# Sequence variants of a minibinder against barstar

The starting design was a 64-residue minibinder for which no reliable placement was predicted on its target, barstar from Cellulomonas.

Target sequence: MKTANLVSTSTSFEDDVWRAAAALGAVVDGPYAQYPDDQDRYLTIFGALDPRHAHDWRDDLAARPGLDDMPDLSTALAVSVECRWEDLFASWIARLAALLPEPAWVVDGDGVVWPAAGVDPRAVRL

Starting sequence: SNYKLYFIDIEYEGKEYDAVVLVEGDKYKVISLFLSEDDEQLKKNKDTANLFKEVLEKVEELEN

In silico complex, binder last:
């Protein structure tokens, strides 16, 4: 399973994610959204994450190369994003982030923090 | 507010699958299902119906 966390300190983050995902053509259904591209490749967003797992996106983080202003994510909220294709992930998450009212970040599978609009599909670890 | 997400592995007919199942009250829905070694997301149809059923039965066991 290839997943990363999309995170923000915004208190309305999850609701903003659902609104943005719907605007991009995802089908939103309760605590998740799914987007099939024109090749039937799926990107899926899961909300309602168990708060006992918050250390997955708050602890032991490292900034991606060249990121000088590491955000303080100690109180961040998250959604989980499942996507098997790094190019789809990077491009679609950048479009989603552009619709969010507050900054968002990706915490990848190795705990590397990316600006949500600046994920490198050749380097991100899903 | 009463949602649970289950991230499970299942073996079916000699192959490994990854699944995500949403539970809301007494409703169960498979929202993601992949063959673990492949990039293709499986859809529910006549050819996969038994696999989807096995996934849901595994989650029902975890709930009880």

All structures were predicted, and every binding outcome was inferred from them rather than measured. Each variant was made from and compared with the parent sequence, the best design up to that point. Residues belong to the binder unless assigned to the target.

## L35E

Leu35 in strand 3 was replaced with negatively charged glutamate. The ranking was essentially unchanged, and neither design had a dependable position on barstar.

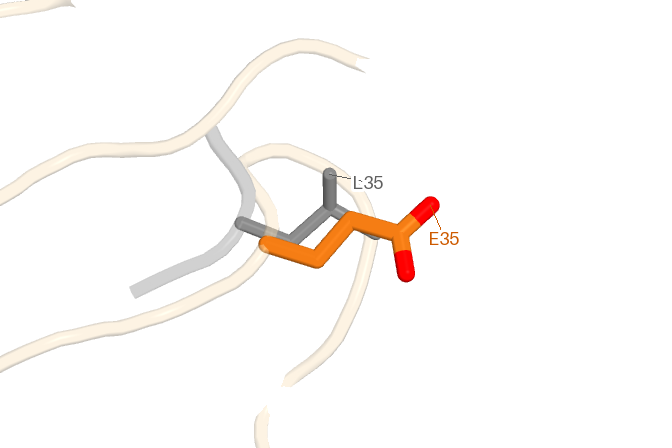
L35E, with the old side chain gray and the new one orange; target residues, blue in other close-ups, are too distant to appear. In every panel, a dashed line is a polar contact in that particular model; some don't hold up in repeat predictions, and the text doesn't count them.

## F7Y, L22Y and F34H

Polar aromatic residues replaced Phe7, Leu22 and Phe34, in strands 1, 2 and 3 respectively. This variant ranked lower. Its placement stayed uncertain, so contacts could not explain the decline.

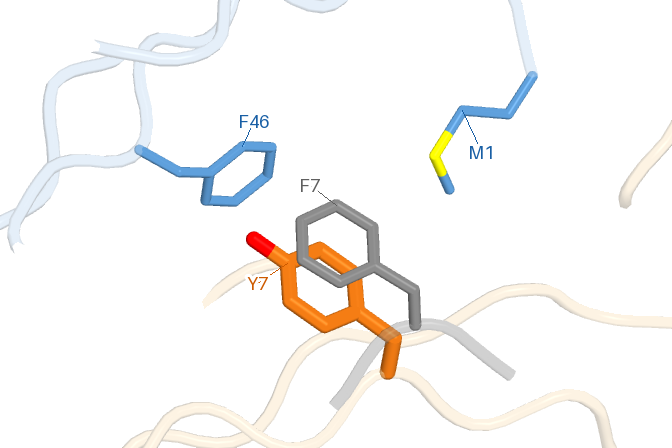
F7Y with target Met1 and Phe46.

## D18E

Asp18 in strand 2 became glutamate, keeping its charge on a longer side chain. Computed binding stayed about level, and the binding geometry remained unresolved.

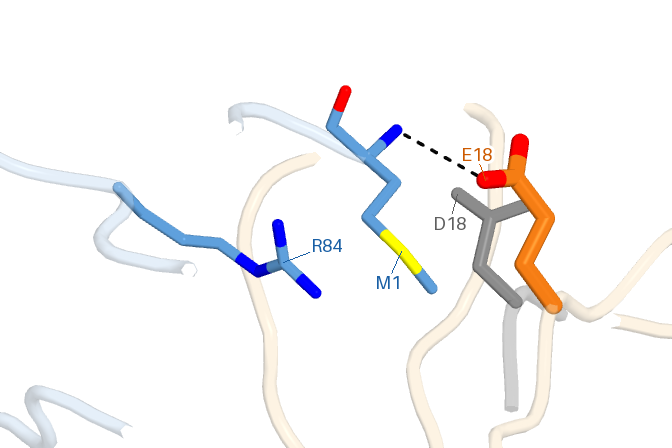
D18E with target Met1 and Arg84.

## S36E

The loop residue Ser36 was changed to glutamate. The variant ranked about the same, and the edit was not kept. Glu36 only grazed target Arg84, forming no salt bridge despite their opposite charges.

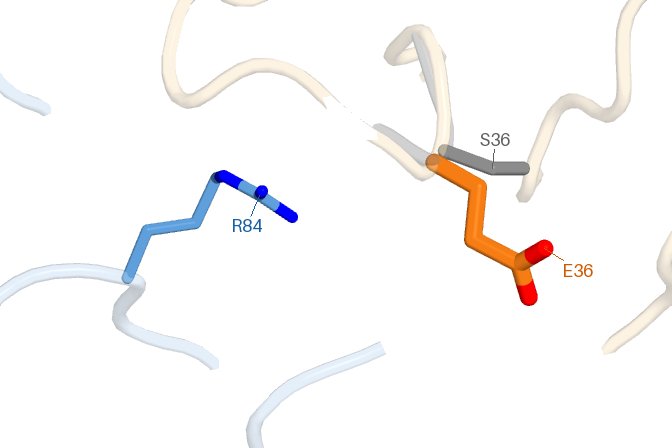
S36E with target Arg84.

## K29F

Lys29 in strand 3 exchanged its positive charge for a phenyl ring. The result was inferior by the score, with no trustworthy interface to interpret.

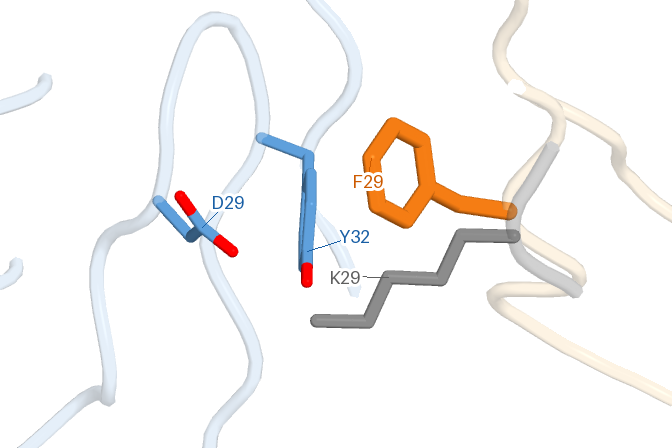
K29F with target Asp29 and Tyr32.

## Y3M, L5V and F7Y

Along strand 1, Tyr3 lost its ring, Leu5 was shortened and Phe7 gained a hydroxyl. Computed binding went down. The binder still lacked a defined position, and the edits' effects could not be separated.

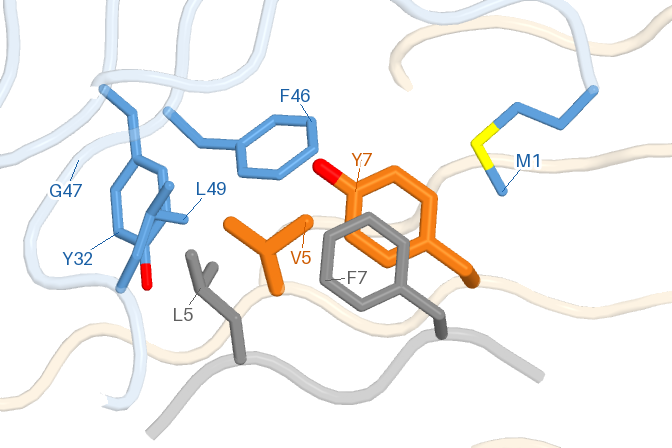
F7Y and L5V with target Met1, Tyr32, Phe46, Gly47 and Leu49.

## Y3F, F7K and A19M

Tyr3 lost its hydroxyl, Phe7 became lysine, and Ala19 in strand 2 grew to methionine. The combination ranked worse and gave no reliable placement, leaving the starting design as the parent sequence.

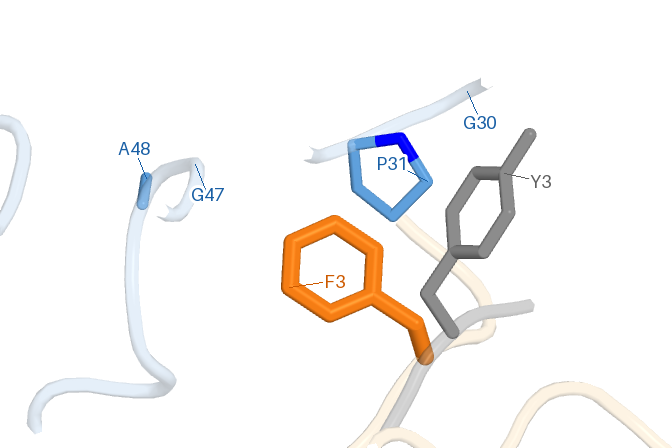
Y3F with target Gly30, Pro31, Gly47 and Ala48.

## L5F, S32T and L35E

Leu5 in strand 1 became phenylalanine, while Ser32 and Leu35 in strand 3 became threonine and glutamate. This variant ranked far higher and became the parent sequence.

The binder now had a well-defined position. Phe5 lay against target Pro31, Tyr32, Phe46 and Gly47, a largely nonpolar patch suited to a broad ring. Thr32 rested against target Thr44 and Glu82 and hydrogen-bonded to the latter; its branched side chain also generally favors strands. Glu35 merely brushed target Arg84 and had been neutral alone, so the gain probably came from L5F, S32T or both.

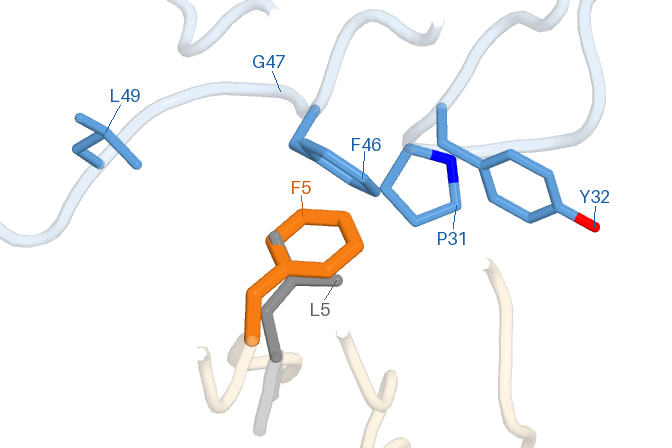
L5F with target Pro31, Tyr32, Phe46, Gly47 and Leu49.

## D18Y and D38H

Tyrosine replaced Asp18, which had touched target Met1, hydrogen-bonded to its backbone and formed a salt bridge with target Arg84. Histidine replaced loop residue Asp38, which had made a backbone hydrogen bond to that arginine. The pair was expected to reduce affinity.

Tyr18 kept only the packing against target Met1, and His38 scarcely reached target Arg84. Ile31 gained a backbone hydrogen bond to target Gln34, but Val20 and Thr32 lost contacts. Weaker polar anchoring around the arginine was a plausible cause.

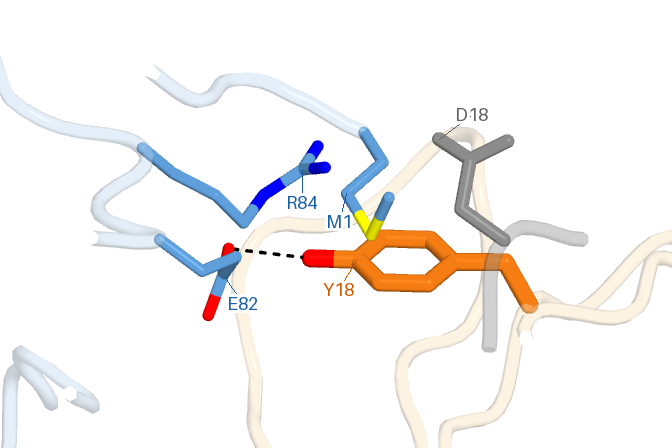
D18Y with target Met1, Glu82 and Arg84.

## F5V and I31Q

Phe5, which had covered target Pro31, Tyr32, Phe46 and Gly47, became valine. Ile31 in strand 3, which had met the same aromatic residues, became glutamine. Computed binding fell sharply, and the binder could no longer be placed reliably. Both edits probably removed nonpolar cover from one patch.

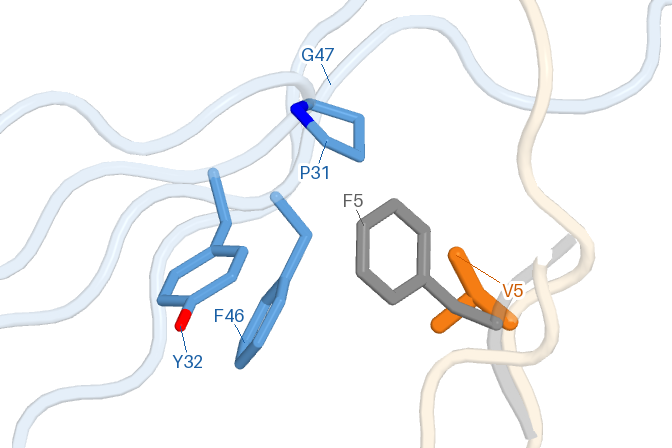
F5V, laid onto the earlier design's pose, with target Pro31, Tyr32, Phe46 and Gly47.

## F7Q and D39E

Phe7, lying against target Met1 and Phe46, became glutamine. Loop residue Asp39, which had paired with the charge of target Arg84 and touched target Trp85, became glutamate. The variant ranked lower.

Gln7 kept the same neighbors, while Glu39 traded the salt bridge for a hydrogen bond to target Trp85. Ile31 also parted from target Phe46, and Thr32 from target Glu82. The missing ring, the missing charge pair or both may have been responsible.

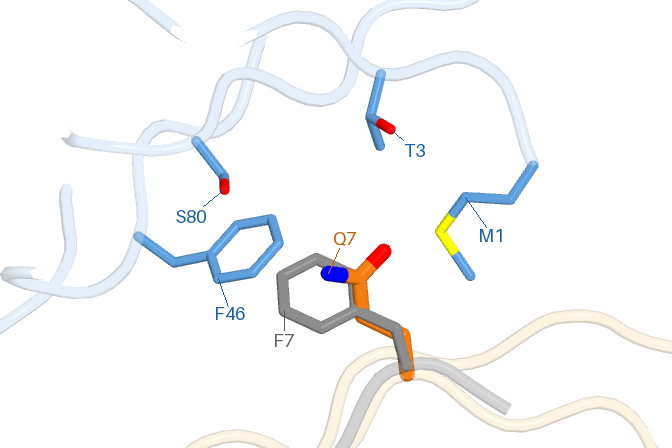
F7Q with target Met1, Thr3, Phe46 and Ser80.

## F34L

Phe34, whose ring had rested on target Glu82 and Arg84, was changed to leucine. This single edit was far inferior by the score.

Leu34 reached only the arginine. Thr32 lost its hold on target Glu82 and Asp39 its salt bridge, and new hydrogen bonds to target Gln34 and Trp85 did not compensate. A flat ring at position 34 appeared to support the surrounding polar contacts.

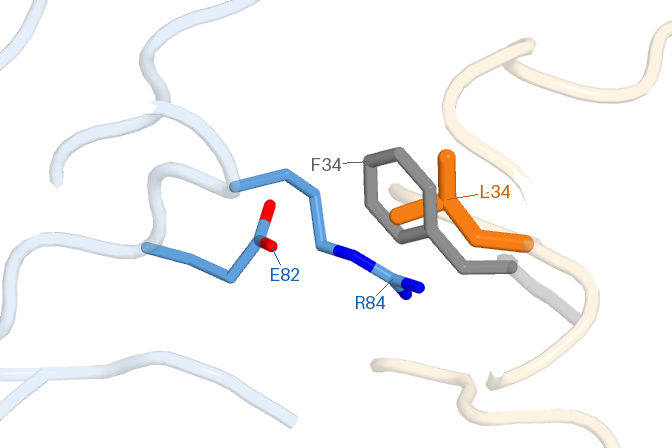
F34L with target Glu82 and Arg84.

## F34Y

The same Phe34 ring, over target Glu82 and Arg84, received a hydroxyl. Computed binding went up, and the edit entered the parent sequence. Tyr34 touched the same residues, so the contacts did not explain the gain, although a more polar ring may suit this charged surface.

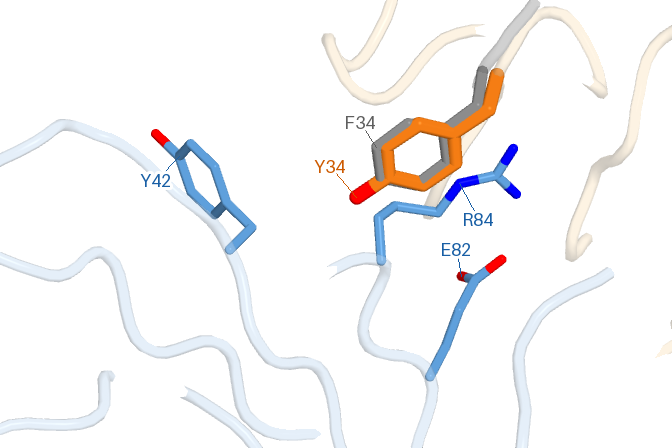
F34Y with target Tyr42, Glu82 and Arg84.

## K29F and Y34Q

Phenylalanine replaced Lys29, which had formed a salt bridge with target Asp29 and a hydrogen bond to target Tyr32. Glutamine replaced Tyr34 over target Glu82 and Arg84. The variant ranked far worse.

The binder shifted, leaving Phe29 without a consistent partner and Gln34 against target Arg84 and Trp85. Contacts appeared at target Gln34 and Tyr42, but others vanished, including the Asp18 salt bridge. Both edits plausibly contributed, since K29F and the loss of ring 34 had each been unfavorable alone in earlier backgrounds.

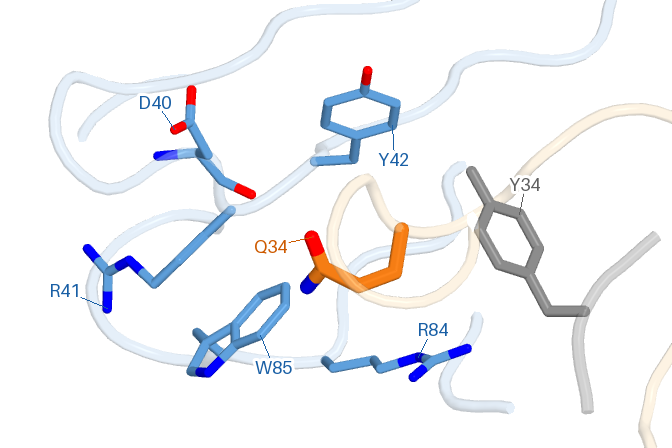
Y34Q, with the old binder laid onto the new pose, near target Tyr42, Arg84 and Trp85.

## Y3I, T32R and S36Y

Tyr3, against target Pro31 and Ala48, became isoleucine. Thr32, against target Thr44 and Glu82, became arginine, and Ser36, with a backbone hydrogen bond to target Arg84, became tyrosine. Together they were expected to reduce affinity greatly.

Ile3 retained only the proline contact, and Tyr36 kept the backbone bond. Arg32 reached target Tyr42 and formed a salt bridge with target Glu82, but Tyr34 left that glutamate, and Asp18 and Glu35 lost their bonds to target Arg84. The long side chain may have disturbed more than its charge pair repaid, though it was not tested alone.

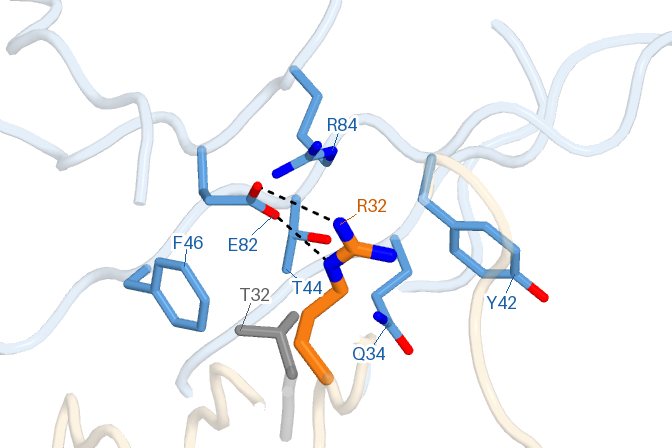
T32R with target Tyr42, Thr44, Glu82 and Arg84.

## Y34R

Tyr34, spanning target Glu82 and Arg84, was replaced with arginine. It ranked far lower. Arg34 formed a salt bridge with target Glu82 but brought positive charge against target Arg84. Thr32 lost the glutamate, and Phe7 lost target Ser80. Repulsion probably added to the cost of removing the ring.

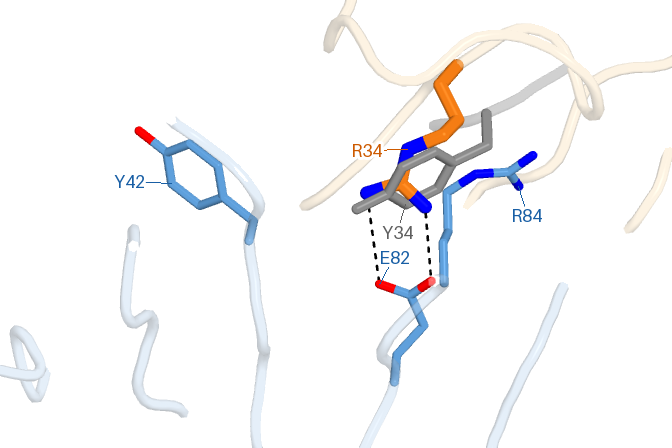
Y34R with target Tyr42, Glu82 and Arg84.

## F5I and I31N

Phe5 and Ile31, which had shared target Tyr32 and Phe46, became isoleucine and asparagine. Computed binding dropped steeply, and no dependable placement remained. As with F5V and I31Q, removing the ring while making position 31 polar probably left this patch poorly covered.

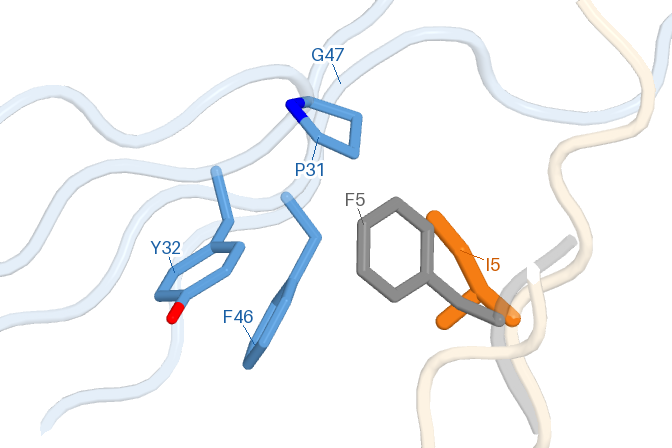
F5I, laid onto the earlier design's pose, with target Pro31, Tyr32, Phe46 and Gly47.

## I31V and D38T

Ile31, against target Tyr32 and Phe46, was shortened to valine. Asp38, with its backbone hydrogen bond to target Arg84, became threonine. The variant was superior by the score, and both edits were carried forward.

Val31 kept both aromatic partners, whereas Thr38 made no lasting contact. Gln41 newly met target Tyr42, while Glu35 lost a backbone hydrogen bond to target Arg84 and Asp39 left target Trp85. A smaller nonpolar residue seemed sufficient at position 31, but these mixed changes did not clearly explain the gain.

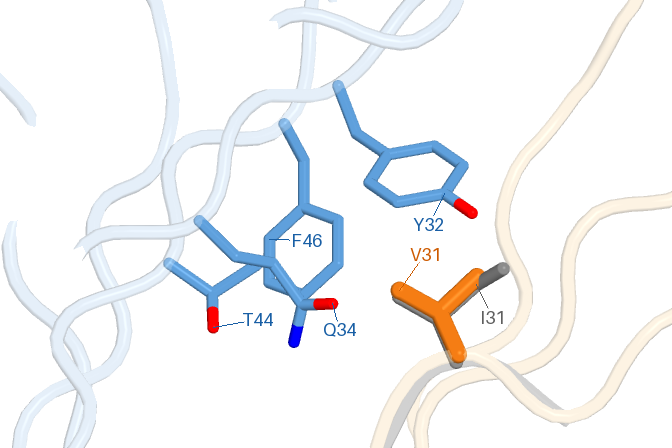
I31V with target Tyr32, Gln34, Thr44 and Phe46.

## F5Y and I8V

Phe5, against target Pro31, Tyr32 and Phe46, became tyrosine, and Ile8 in strand 1, in marginal contact with target Met1, became valine. The pair ranked worse.

Tyr5 hydrogen-bonded to the backbone of target Pro31 and stayed against target Phe46, but lost target Tyr32. Val8 had no stable partner, and Phe7 left target Ser80. Accommodating the hydroxyl may have compromised the ring's fit, although an effect of I8V could not be excluded.

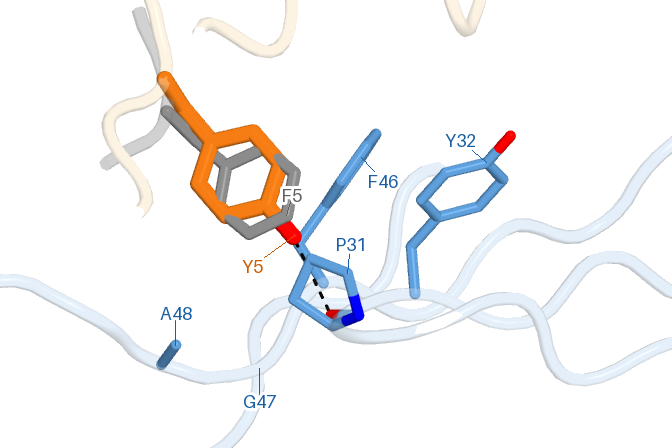
F5Y with target Pro31, Tyr32, Phe46, Gly47 and Ala48.

## L5F, I31V, S32T, F34Y, L35E and D38T together

The best design was the variant that added I31V and D38T. It ranked far above the start and had a confidently predicted interface.

Final sequence: SNYKFYFIDIEYEGKEYDAVVLVEGDKYKVVTLYESETDEQLKKNKDTANLFKEVLEKVEELEN

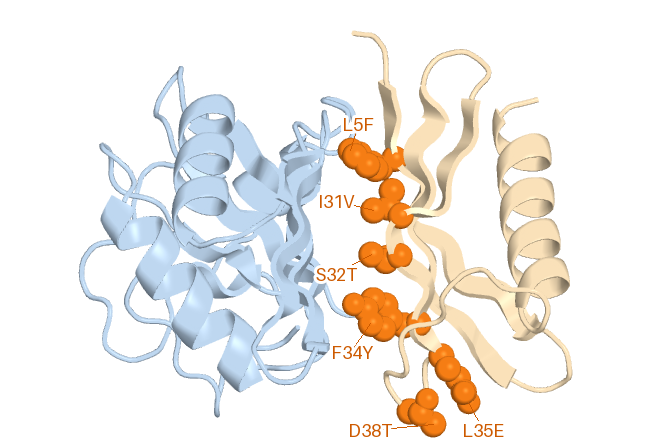
The final complex, with the target pale blue, the binder pale orange and side chains that differ from the start as orange spheres.

The predictions favored nonpolar cover over target Pro31, Tyr32 and Phe46, with phenylalanine at binder position 5 and valine or isoleucine at 31, supported by Tyr3, Phe7, Val20 and Leu22. At the charged surface of target Glu82 and Arg84, they favored a compact hydrogen-bonding threonine at 32 and an aromatic ring, preferably tyrosine, at 34. Salt bridges completed the modelled interface, from Asp18 and Asp39 to target Arg84 and from Lys29 to target Asp29.

The predictions most directly disfavored leucine or arginine at 34 and phenylalanine at 29. Combined edits also argued against removing the rings at 3, 5 or 7, adding a hydroxyl at 5 or 7, making 31 polar, placing arginine at 32, or replacing Asp18 or Asp39. Variants that gained a salt bridge or hydrogen bond while giving up established packing consistently ranked lower.